The starting design was a nanobody (VHH) modelled against the mannitol operon repressor of Gammaproteobacteria, where it sat on a largely helical surface. No binding was measured: the structures are predictions, and every outcome was inferred from them.

Target sequence: MKLSEKDFEDFTEVLLKNTAELCPPEEQEIVKKITSFRQVLIEESDRGCALMAVAFIDELLIDLLKAYFIENEALIGRMLSSSGSLGSFSSRIDMAYALGLMSKNVVHDLNILRKIRNDFAHVSKPLTFEEDGLRSRCFALAVMPFPAGLKARSRFCRSMVIAANEIEFARLDLTKCQVRANYNGEKTATSLNELKKFVEDRFSVDLSNSI

Starting nanobody: QVQLVESGGGLVQPGGSLRLSCVASGFTYSGGSYVSMGWFRQAPGKEREGLSRITLGNGGKTSYSDSVKGRFTISRDNAKNTVYLQMNSLKPEDTAVYYCARREFFFSLNFAQIYWGQGTQVTVSS

A model of the two together, with the target as the first chain:
Amino acid sequence: MKLSEKDFEDFTEVLLKNTAELCPPEEQEIVKKITSFRQVLIEESDRGCALMAVAFIDELLIDLLKAYFIENEALIGRMLSSSGSLGSFSSRIDMAYALGLMSKNVVHDLNILRKIRNDFAHVSKPLTFEEDGLRSRCFALAVMPFPAGLKARSRFCRSMVIAANEIEFARLDLTKCQVRANYNGEKTATSLNELKKFVEDRFSVDLSNSI
Amino acid sequence: QVQLVESGGGLVQPGGSLRLSCVASGFTYSGGSYVSMGWFRQAPGKEREGLSRITLGNGGKTSYSDSVKGRFTISRDNAKNTVYLQMNSLKPEDTAVYYCARREFFFSLNFAQIYWGQGTQVTVSS
């Protein structure tokens, strides 16, 4: 049976309603965000799709890292800026993986999505996902076993959605780093005074001006 | 093949406590932040009410409905594929059939699938 465009839209609404009814509010927001973004991509050119998808993923990755790191907006903002230590998409991928916030197969696919975005960004000529080099990159996506007949753009978008969901659910499930408590200098001072007194008593000396 | 089996229900006096257990079997994937388990209840003549949820991933995040927060505690033992609901300070209005649920989120479809247990009766009365 072949579905019409209206039938597909109706089915999508039923899926969204059922998911919203079955998910807690914070997961419902993830579903709405990713579904809305997927719909934005439907009418985009292949170049628009690739550029927008990577920008979307990168924003989610920035939010993941902000949620994980200590609460210090100035420092974390500086690190994530274009000139900071985490200023590139590749560096943010590496950091999230190093922190155990993303799986290896999602990282594998994100690096492929990054390369595809770069190919589209450098181009003076028309490109599509079906150009031999870009098609080969899409067919190397491995986050899931794709049907053999699935086209390159569809593989790209499915990998993007899986990565987006992993990043967002990791953000909900992580434990934020806490700032270390200040060093207890008062206890150190007390301990040094106790040591001083022990040495003075044990060896019959006066250390009043020494410790 | 997949199955959720609740246990630990019964009759209890107001102010008493019960501990429900739910054992999951037949699932080929057991964890991660996109798999959660939880408890629902349905009293006669009322709609099913969500009570509590716990994720099976490393974070083990929990949530509670306002009606049970502070009285009920969800916990898990991933090695036994089991979640628990500790119910304290029970009231007659807690009388219901309690259901275990397991929710798996399919990232590629942006969609959740839910599995239900058969339910266990909890009765709170003098």
């Amino acid at each position: 049976m072949k579905l019409s465009e209206k039938d597909f839209e109706d089915f999508t609404e039923v899926l969204l309603k059922n998911t919203a009814e079955l998910c807690p509010p914070e997961e419902q927001e993830i579903v709405k965000k990713i579904t809305s973004f997927r719909q934005v991509l439907i009418e985009e050119s292949d170049r628009g799709c690739a550029l927008m998808a990577v920008a979307f993923i990168d924003e989610l990755l920035i939010d993941l890292l902000k949620a994980y790191f200590i609460e210090n907006e100035a420092l974390i903002g500086r690190m994530l800026s274009s000139s900071g230590s985490l200023g590139s998409f590749s560096s943010r991928i590496d950091m999230a993986y190093a922190l155990g916030l993303m799986s290896k197969n999602v990282v594998h696919d994100l690096n492929i999505l990054r390369k595809i975005r770069n190919d589209f960004a450098h181009v003076s000529k028309p490109l599509t996902f079906e150009e031999d080099g870009l098609r080969s990159r899409c067919f190397a996506l491995a986050v899931m076993p794709f049907p053999a007949g699935l086209k390159a753009r569809s593989r790209f978008c499915r990998s993007m959605v899986i990565a987006a969901n992993e990043i967002e659910f990791a953000r909900l499930d992580l434990t934020k780093c806490q700032v270390r408590a200040n060093y207890n200098g008062e206890k150190t001072a007390t301990s040094l005074n106790e040591l001083k007194k022990f040495v003075e008593d044990r060896f019959s000396v006066d250390l009043s001006n020494s410790i | 093949q997949v199955q959720l089996v609740e246990s630990g229900g019964g009759l209890v006096q107001p102010g008493g406590s019960l501990r429900l257990s739910c054992v999951a079997s037949g699932f080929t994937y057991s964890g991660g932040s996109y798999v959660s388990m939880g408890w629902f209840r349905q009293a006669p003549g009322k709609e099913r009410e969500g009570l509590s949820r716990i994720t099976l991933g490393n974070g083990g995040k929990t949530s509670y409905s306002d009606s049970v927060k502070g009285r009920f505690t969800i916990s898990r033992d991933n090695a036994k594929n089991t979640v628990y609901l500790q119910m304290n300070s029970l009231k007659p209005e807690d009388t219901a059939v309690y259901y275990c649920a397991r929710r798996e989120f399919f990232f590629s479809l942006n969609f959740a699938q839910i599995y239900w247990g058969q339910g266990t009766q909890v009765t709170v009365s003098s």

Residues are numbered sequentially along each chain, not by an antibody scheme. CDR3 supplied most of the interface. Its F107 lay against target I162, N165, E166 and F169, while F105, F111 and I114 covered other nonpolar residues. Binder R53 and R103 formed salt bridges with target E27, and CDR2 residues T55, G59 and K61 gathered around target D173.

## N110T

The calculation was essentially indifferent to N110T in CDR3. The asparagine had packed against target V31 and I34 and hydrogen-bonded to T35, N165 and the V31 backbone. Threonine kept only the V31 packing and the N165 bond, a loss perhaps offset by added contacts around target D173. The starting design remained the parent sequence.

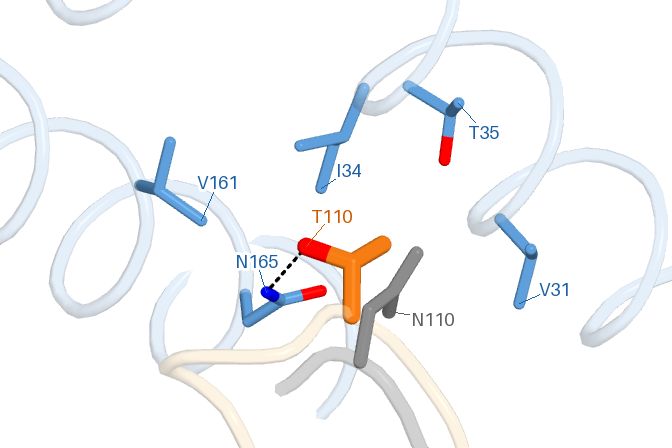
N110T beside target V31, I34, T35 and N165, with the old side chain gray, the new one orange and target residues blue. Throughout, dashed lines are the polar contacts of just the one model drawn; a bond that most other predictions lack is treated as absent in the text.

## F105Y

F105Y, also in CDR3, was neither favored nor disfavored and was not kept. Phenylalanine had touched target V31 and F169, whereas tyrosine lay against C23, E27 and F169 and hydrogen-bonded to E27. Binder R103 lost its salt bridge to that glutamate, so one polar interaction may simply have replaced another.

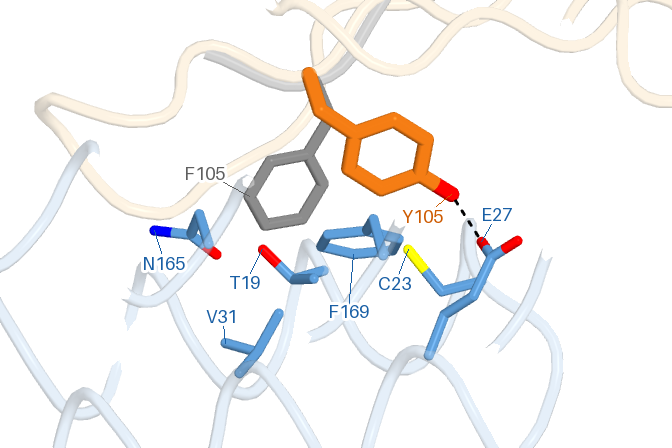
F105Y among target C23, E27, V31 and F169.

## A112I

The CDR3 substitution A112I was disfavored by the calculation. Alanine had only grazed target T19, L22 and C23, and isoleucine made fuller contact with C23. That this did not help suggests that a bulky, branched side chain is hard to accommodate here.

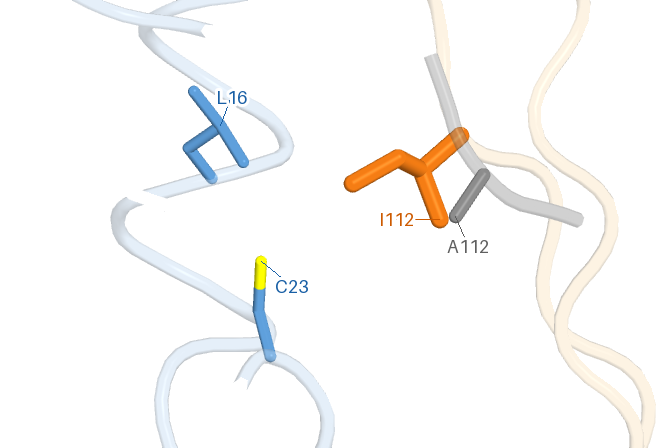
A112I near target L16 and C23.

## F107H

The calculation strongly disfavored F107H in CDR3. Phenylalanine had rested across target I162, N165, E166 and F169, with its backbone hydrogen-bonded to N165. The histidine variant could not be placed reliably on the target, so its contacts are unknown. A smaller, more polar ring is plausibly a poor partner for I162 and F169.

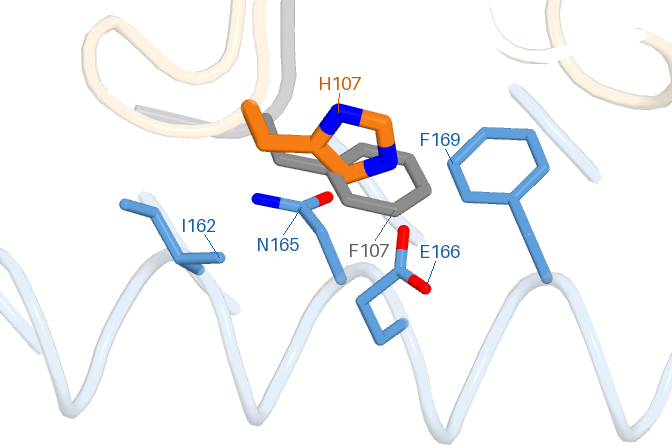
F107H with target I162, N165, E166 and F169.

## L109S

L109S in CDR3 was favored, and this variant became the parent sequence. Neither leucine nor serine touched the target consistently. Elsewhere, binder Y34 and G59 gained contacts with target D173 and binder A112 with target T19, while binder N110 let go of target V31. Serine may suit the loop's shape or solvent exposure better, but direct contacts do not explain the gain.

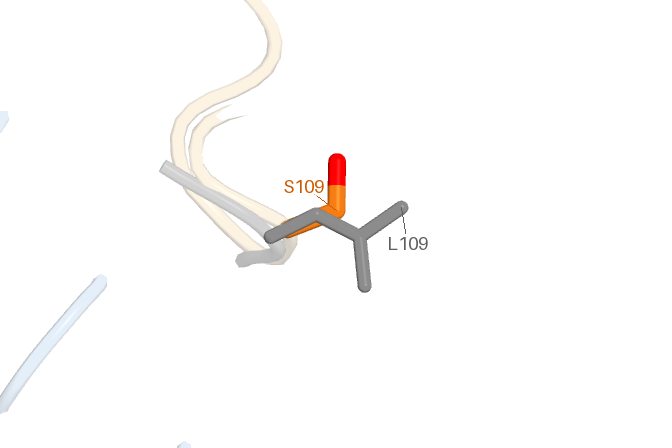
L109S, with no target residue near enough to be drawn.

## R53I

In CDR2, R53I was disfavored. Arginine had formed a salt bridge with target E27, hydrogen-bonded to the L22 backbone and leaned on L22 and P24. Isoleucine made no lasting contact, probably because it has neither the reach nor the positive charge to engage this acidic part of the site.

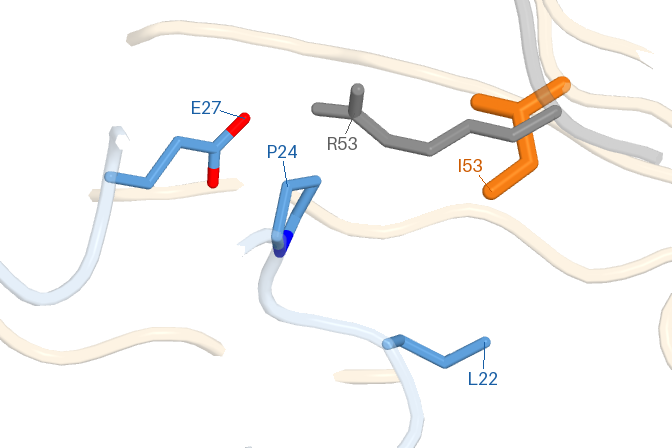
R53I alongside target L22, P24 and E27.

## R103F and A112P

Made together in CDR3, R103F and A112P were disfavored by the calculation. R103 had paired with target E27, packed against L22 and C23 and hydrogen-bonded to the T19 backbone, while binder A112 had touched T19. The variant sat in a different pose, with F103 on target T19 and P112 on target L15. The cost cannot be assigned to either substitution from this variant alone.

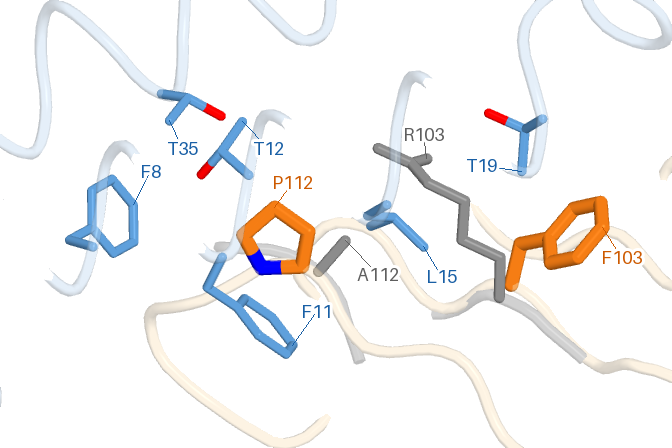
R103F and A112P, with the old binder laid onto the new pose, near target F8, F11, L15 and T19.

## R103S

The single substitution R103S was heavily disfavored. Serine retained none of the arginine's contacts with target T19, L22, C23 and E27. The nanobody shifted, and its Y34 lost contact with target E27 while its R53 lost the bond to the target L22 backbone. The long, charged side chain therefore seems to help hold its neighbors in place as well.

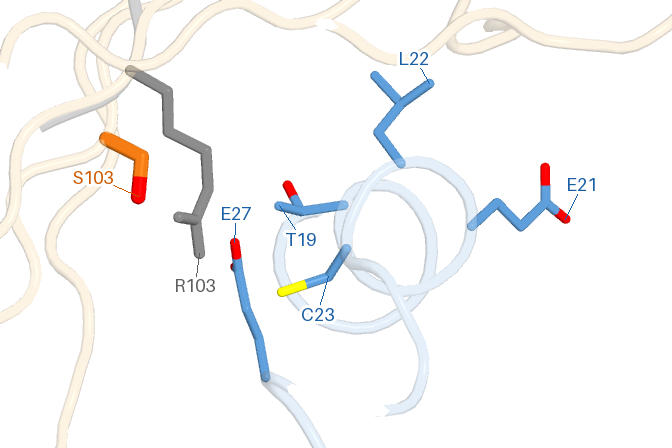
R103S with target T19, L22, C23 and E27.

## F107W

F107W was disfavored by a wide margin. Tryptophan covered the same target residues as phenylalanine (I162, N165, E166 and F169), but the backbone hydrogen bond to N165 disappeared. Binder F105 also lost contact with N165, and binder K61 its bond to the target L174 backbone. The larger ring may have kept the loop from seating closely on the helix.

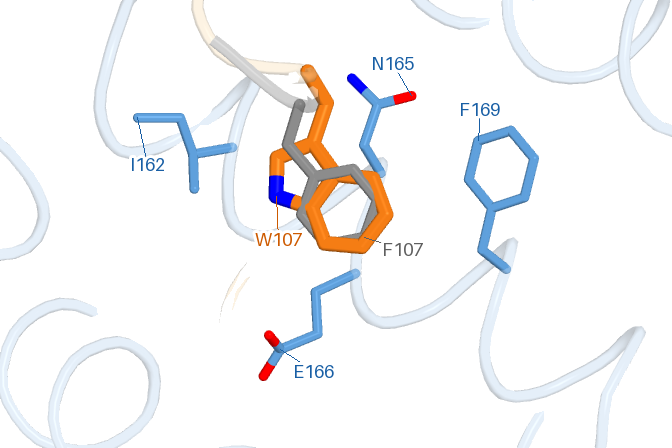
F107W against target I162, N165, E166 and F169.

## T55N

The calculation showed no clear preference for or against T55N in CDR2, and the parent sequence stayed as it was. Both threonine and asparagine hydrogen-bonded to target D173, suggesting that either small donor can serve this carboxylate. Some contacts elsewhere lapsed, including that of binder R53 with target P24, at no evident cost.

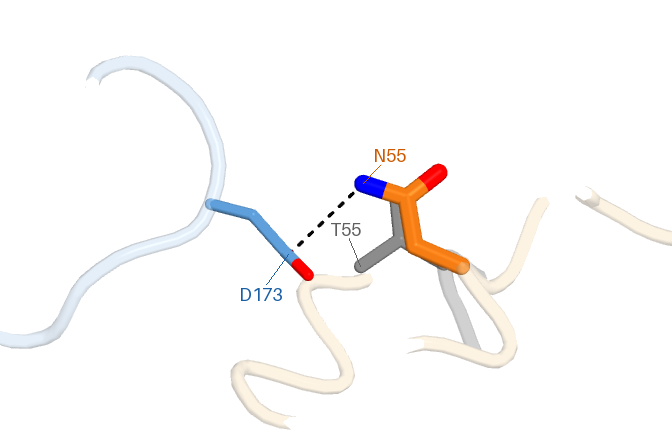
T55N next to target D173.

## Y29D and R102F

The combination of Y29D in CDR1 and R102F in CDR3 was favored, and both joined L109S in the parent sequence. Position 29 had no persistent target contact before or after. R102 had only brushed target L22, and F102 found no regular partner.

The differences lay elsewhere. Binder R53 gained a salt bridge to target E26, R103 a bond to the target L22 backbone and F105 a contact with target T19, while other interactions were lost, including the salt bridge from binder R48 to target E21. The effect was probably indirect, and neither substitution can be credited separately.

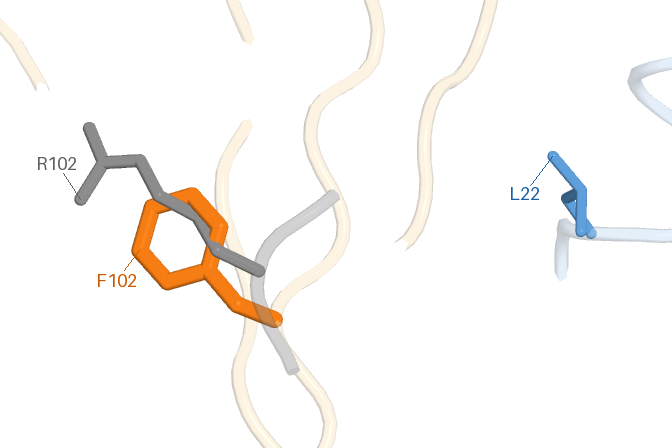
R102F near target L22.

## I114W

I114W, toward the end of CDR3, was strongly disfavored by the calculation. Like isoleucine, tryptophan lay against target L22, and it added a hydrogen bond to the E21 backbone. However, the nanobody moved, giving up the R53 salt bridge to target E26, K61 packing with target D173 and the R103 bond to target L22. Fitting the large ring apparently cost more than the new contacts returned.

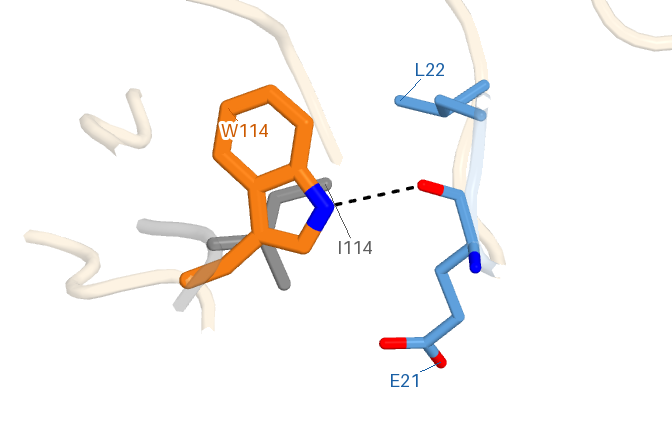
I114W beside target E21 and L22.

## A112P

On its own, A112P was sharply disfavored. In this parent sequence, alanine touched target L22 and made a backbone hydrogen bond to N18. Proline lost both and only skimmed T19, and the neighboring binder F111 came away from target N18. Proline has no backbone NH to donate and restricts loop geometry, either of which could account for the result.

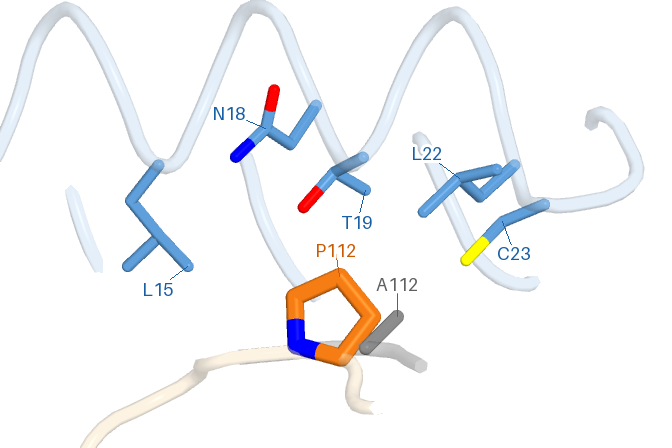
A112P among target L15, N18, T19 and L22.

## S109L

The calculation strongly disfavored S109L, which restored the starting residue. Serine and leucine each made only glancing contact with target L15, and binder F105 gained a contact with target C23. These contacts offer no explanation, but the preference for serine agreed with the earlier comparison in a different sequence background.

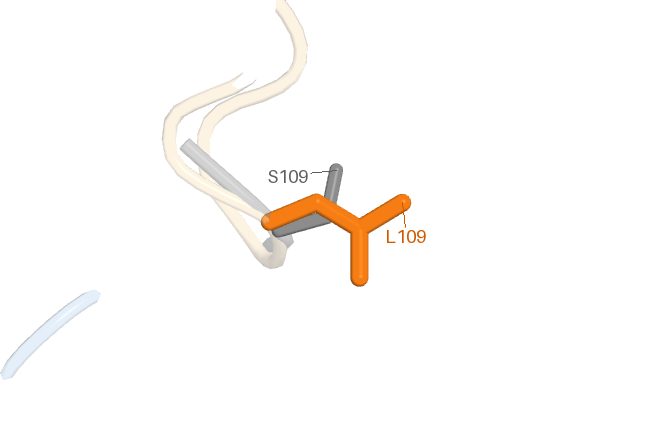
S109L, with no target residue close enough to appear.

## F105I

F105I in CDR3 was favored and was carried into the parent sequence. Phenylalanine had lain against target T19, V31 and F169. Isoleucine kept F169 and met C23 and E27 instead, while binder N110 gained packing with target V31 and T35. Tyrosine had reached the same partners as isoleucine without benefit, so the advantage may come from a more compact side chain letting the loop settle.

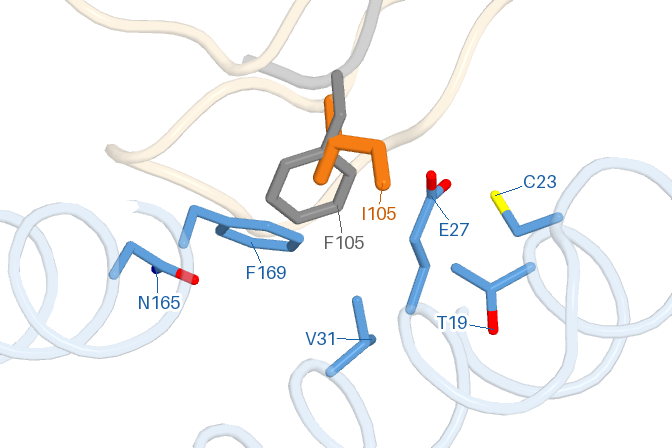
F105I with target T19, C23, E27, V31 and F169.

## I105F and F107L

Pairing the reversion I105F with F107L was heavily disfavored. F105 touched target V31 in place of E27, keeping C23 and F169. L107 preserved the backbone bond to target N165 and most of the packing, but no longer reached I162. Undoing F105I presumably explains part of the loss, though its size suggests that leucine was also a poor replacement at 107.

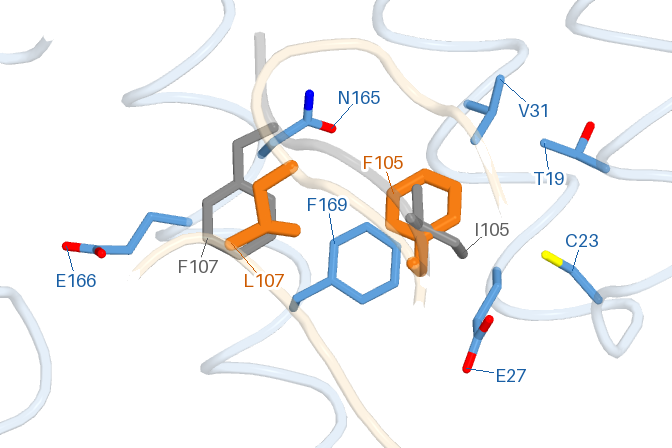
I105F and F107L among target C23, E27, V31, N165, E166 and F169.

## The resulting design

The best design overall carried Y29D, R102F, F105I and L109S. The calculation favored it strongly over the start, and its interface was predicted with confidence.

Final nanobody: QVQLVESGGGLVQPGGSLRLSCVASGFTDSGGSYVSMGWFRQAPGKEREGLSRITLGNGGKTSYSDSVKGRFTISRDNAKNTVYLQMNSLKPEDTAVYYCAFREIFFSSNFAQIYWGQGTQVTVSS

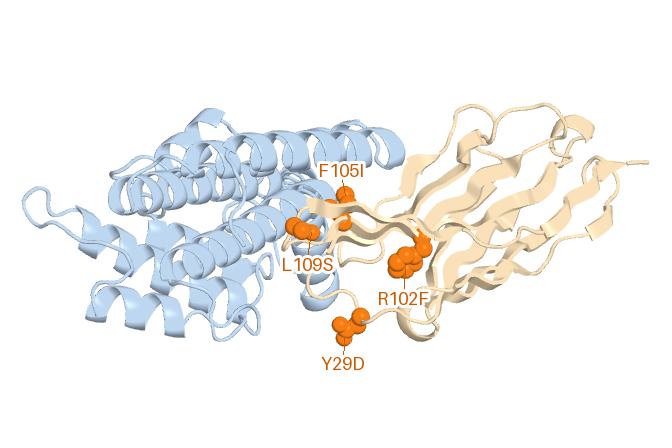
The whole final complex, with the target pale blue, the binder pale orange and side chains that differ from the start as orange spheres.

## What the predictions favor against this target

The predictions favor a closely fitted nonpolar CDR3 surface. Phenylalanine at binder 107 suits the target helix running from I162 to F169, and isoleucine at 105 is preferred to an aromatic ring beside target C23 and F169. Alanine at 112 and isoleucine at 114 suit the stretch around target N18 and L22.

The target's acidic residues call for charged or polar partners: arginine at binder 53 and 103 for the patch formed by target E26 and E27, and a small hydrogen-bond donor at 55 for target D173. Either asparagine or threonine at 110 can serve target N165. Positions with little direct contact also affect predicted binding, with serine preferred to leucine at 109, and D29 and F102 favored as a pair.

The changes to avoid are removing either interface arginine, replacing F107 even with another aromatic residue, adding bulk at 112 or 114, and placing proline at 112. A new local contact was often not enough to improve predicted binding, so each substitution is best judged by how the whole interface sits afterward.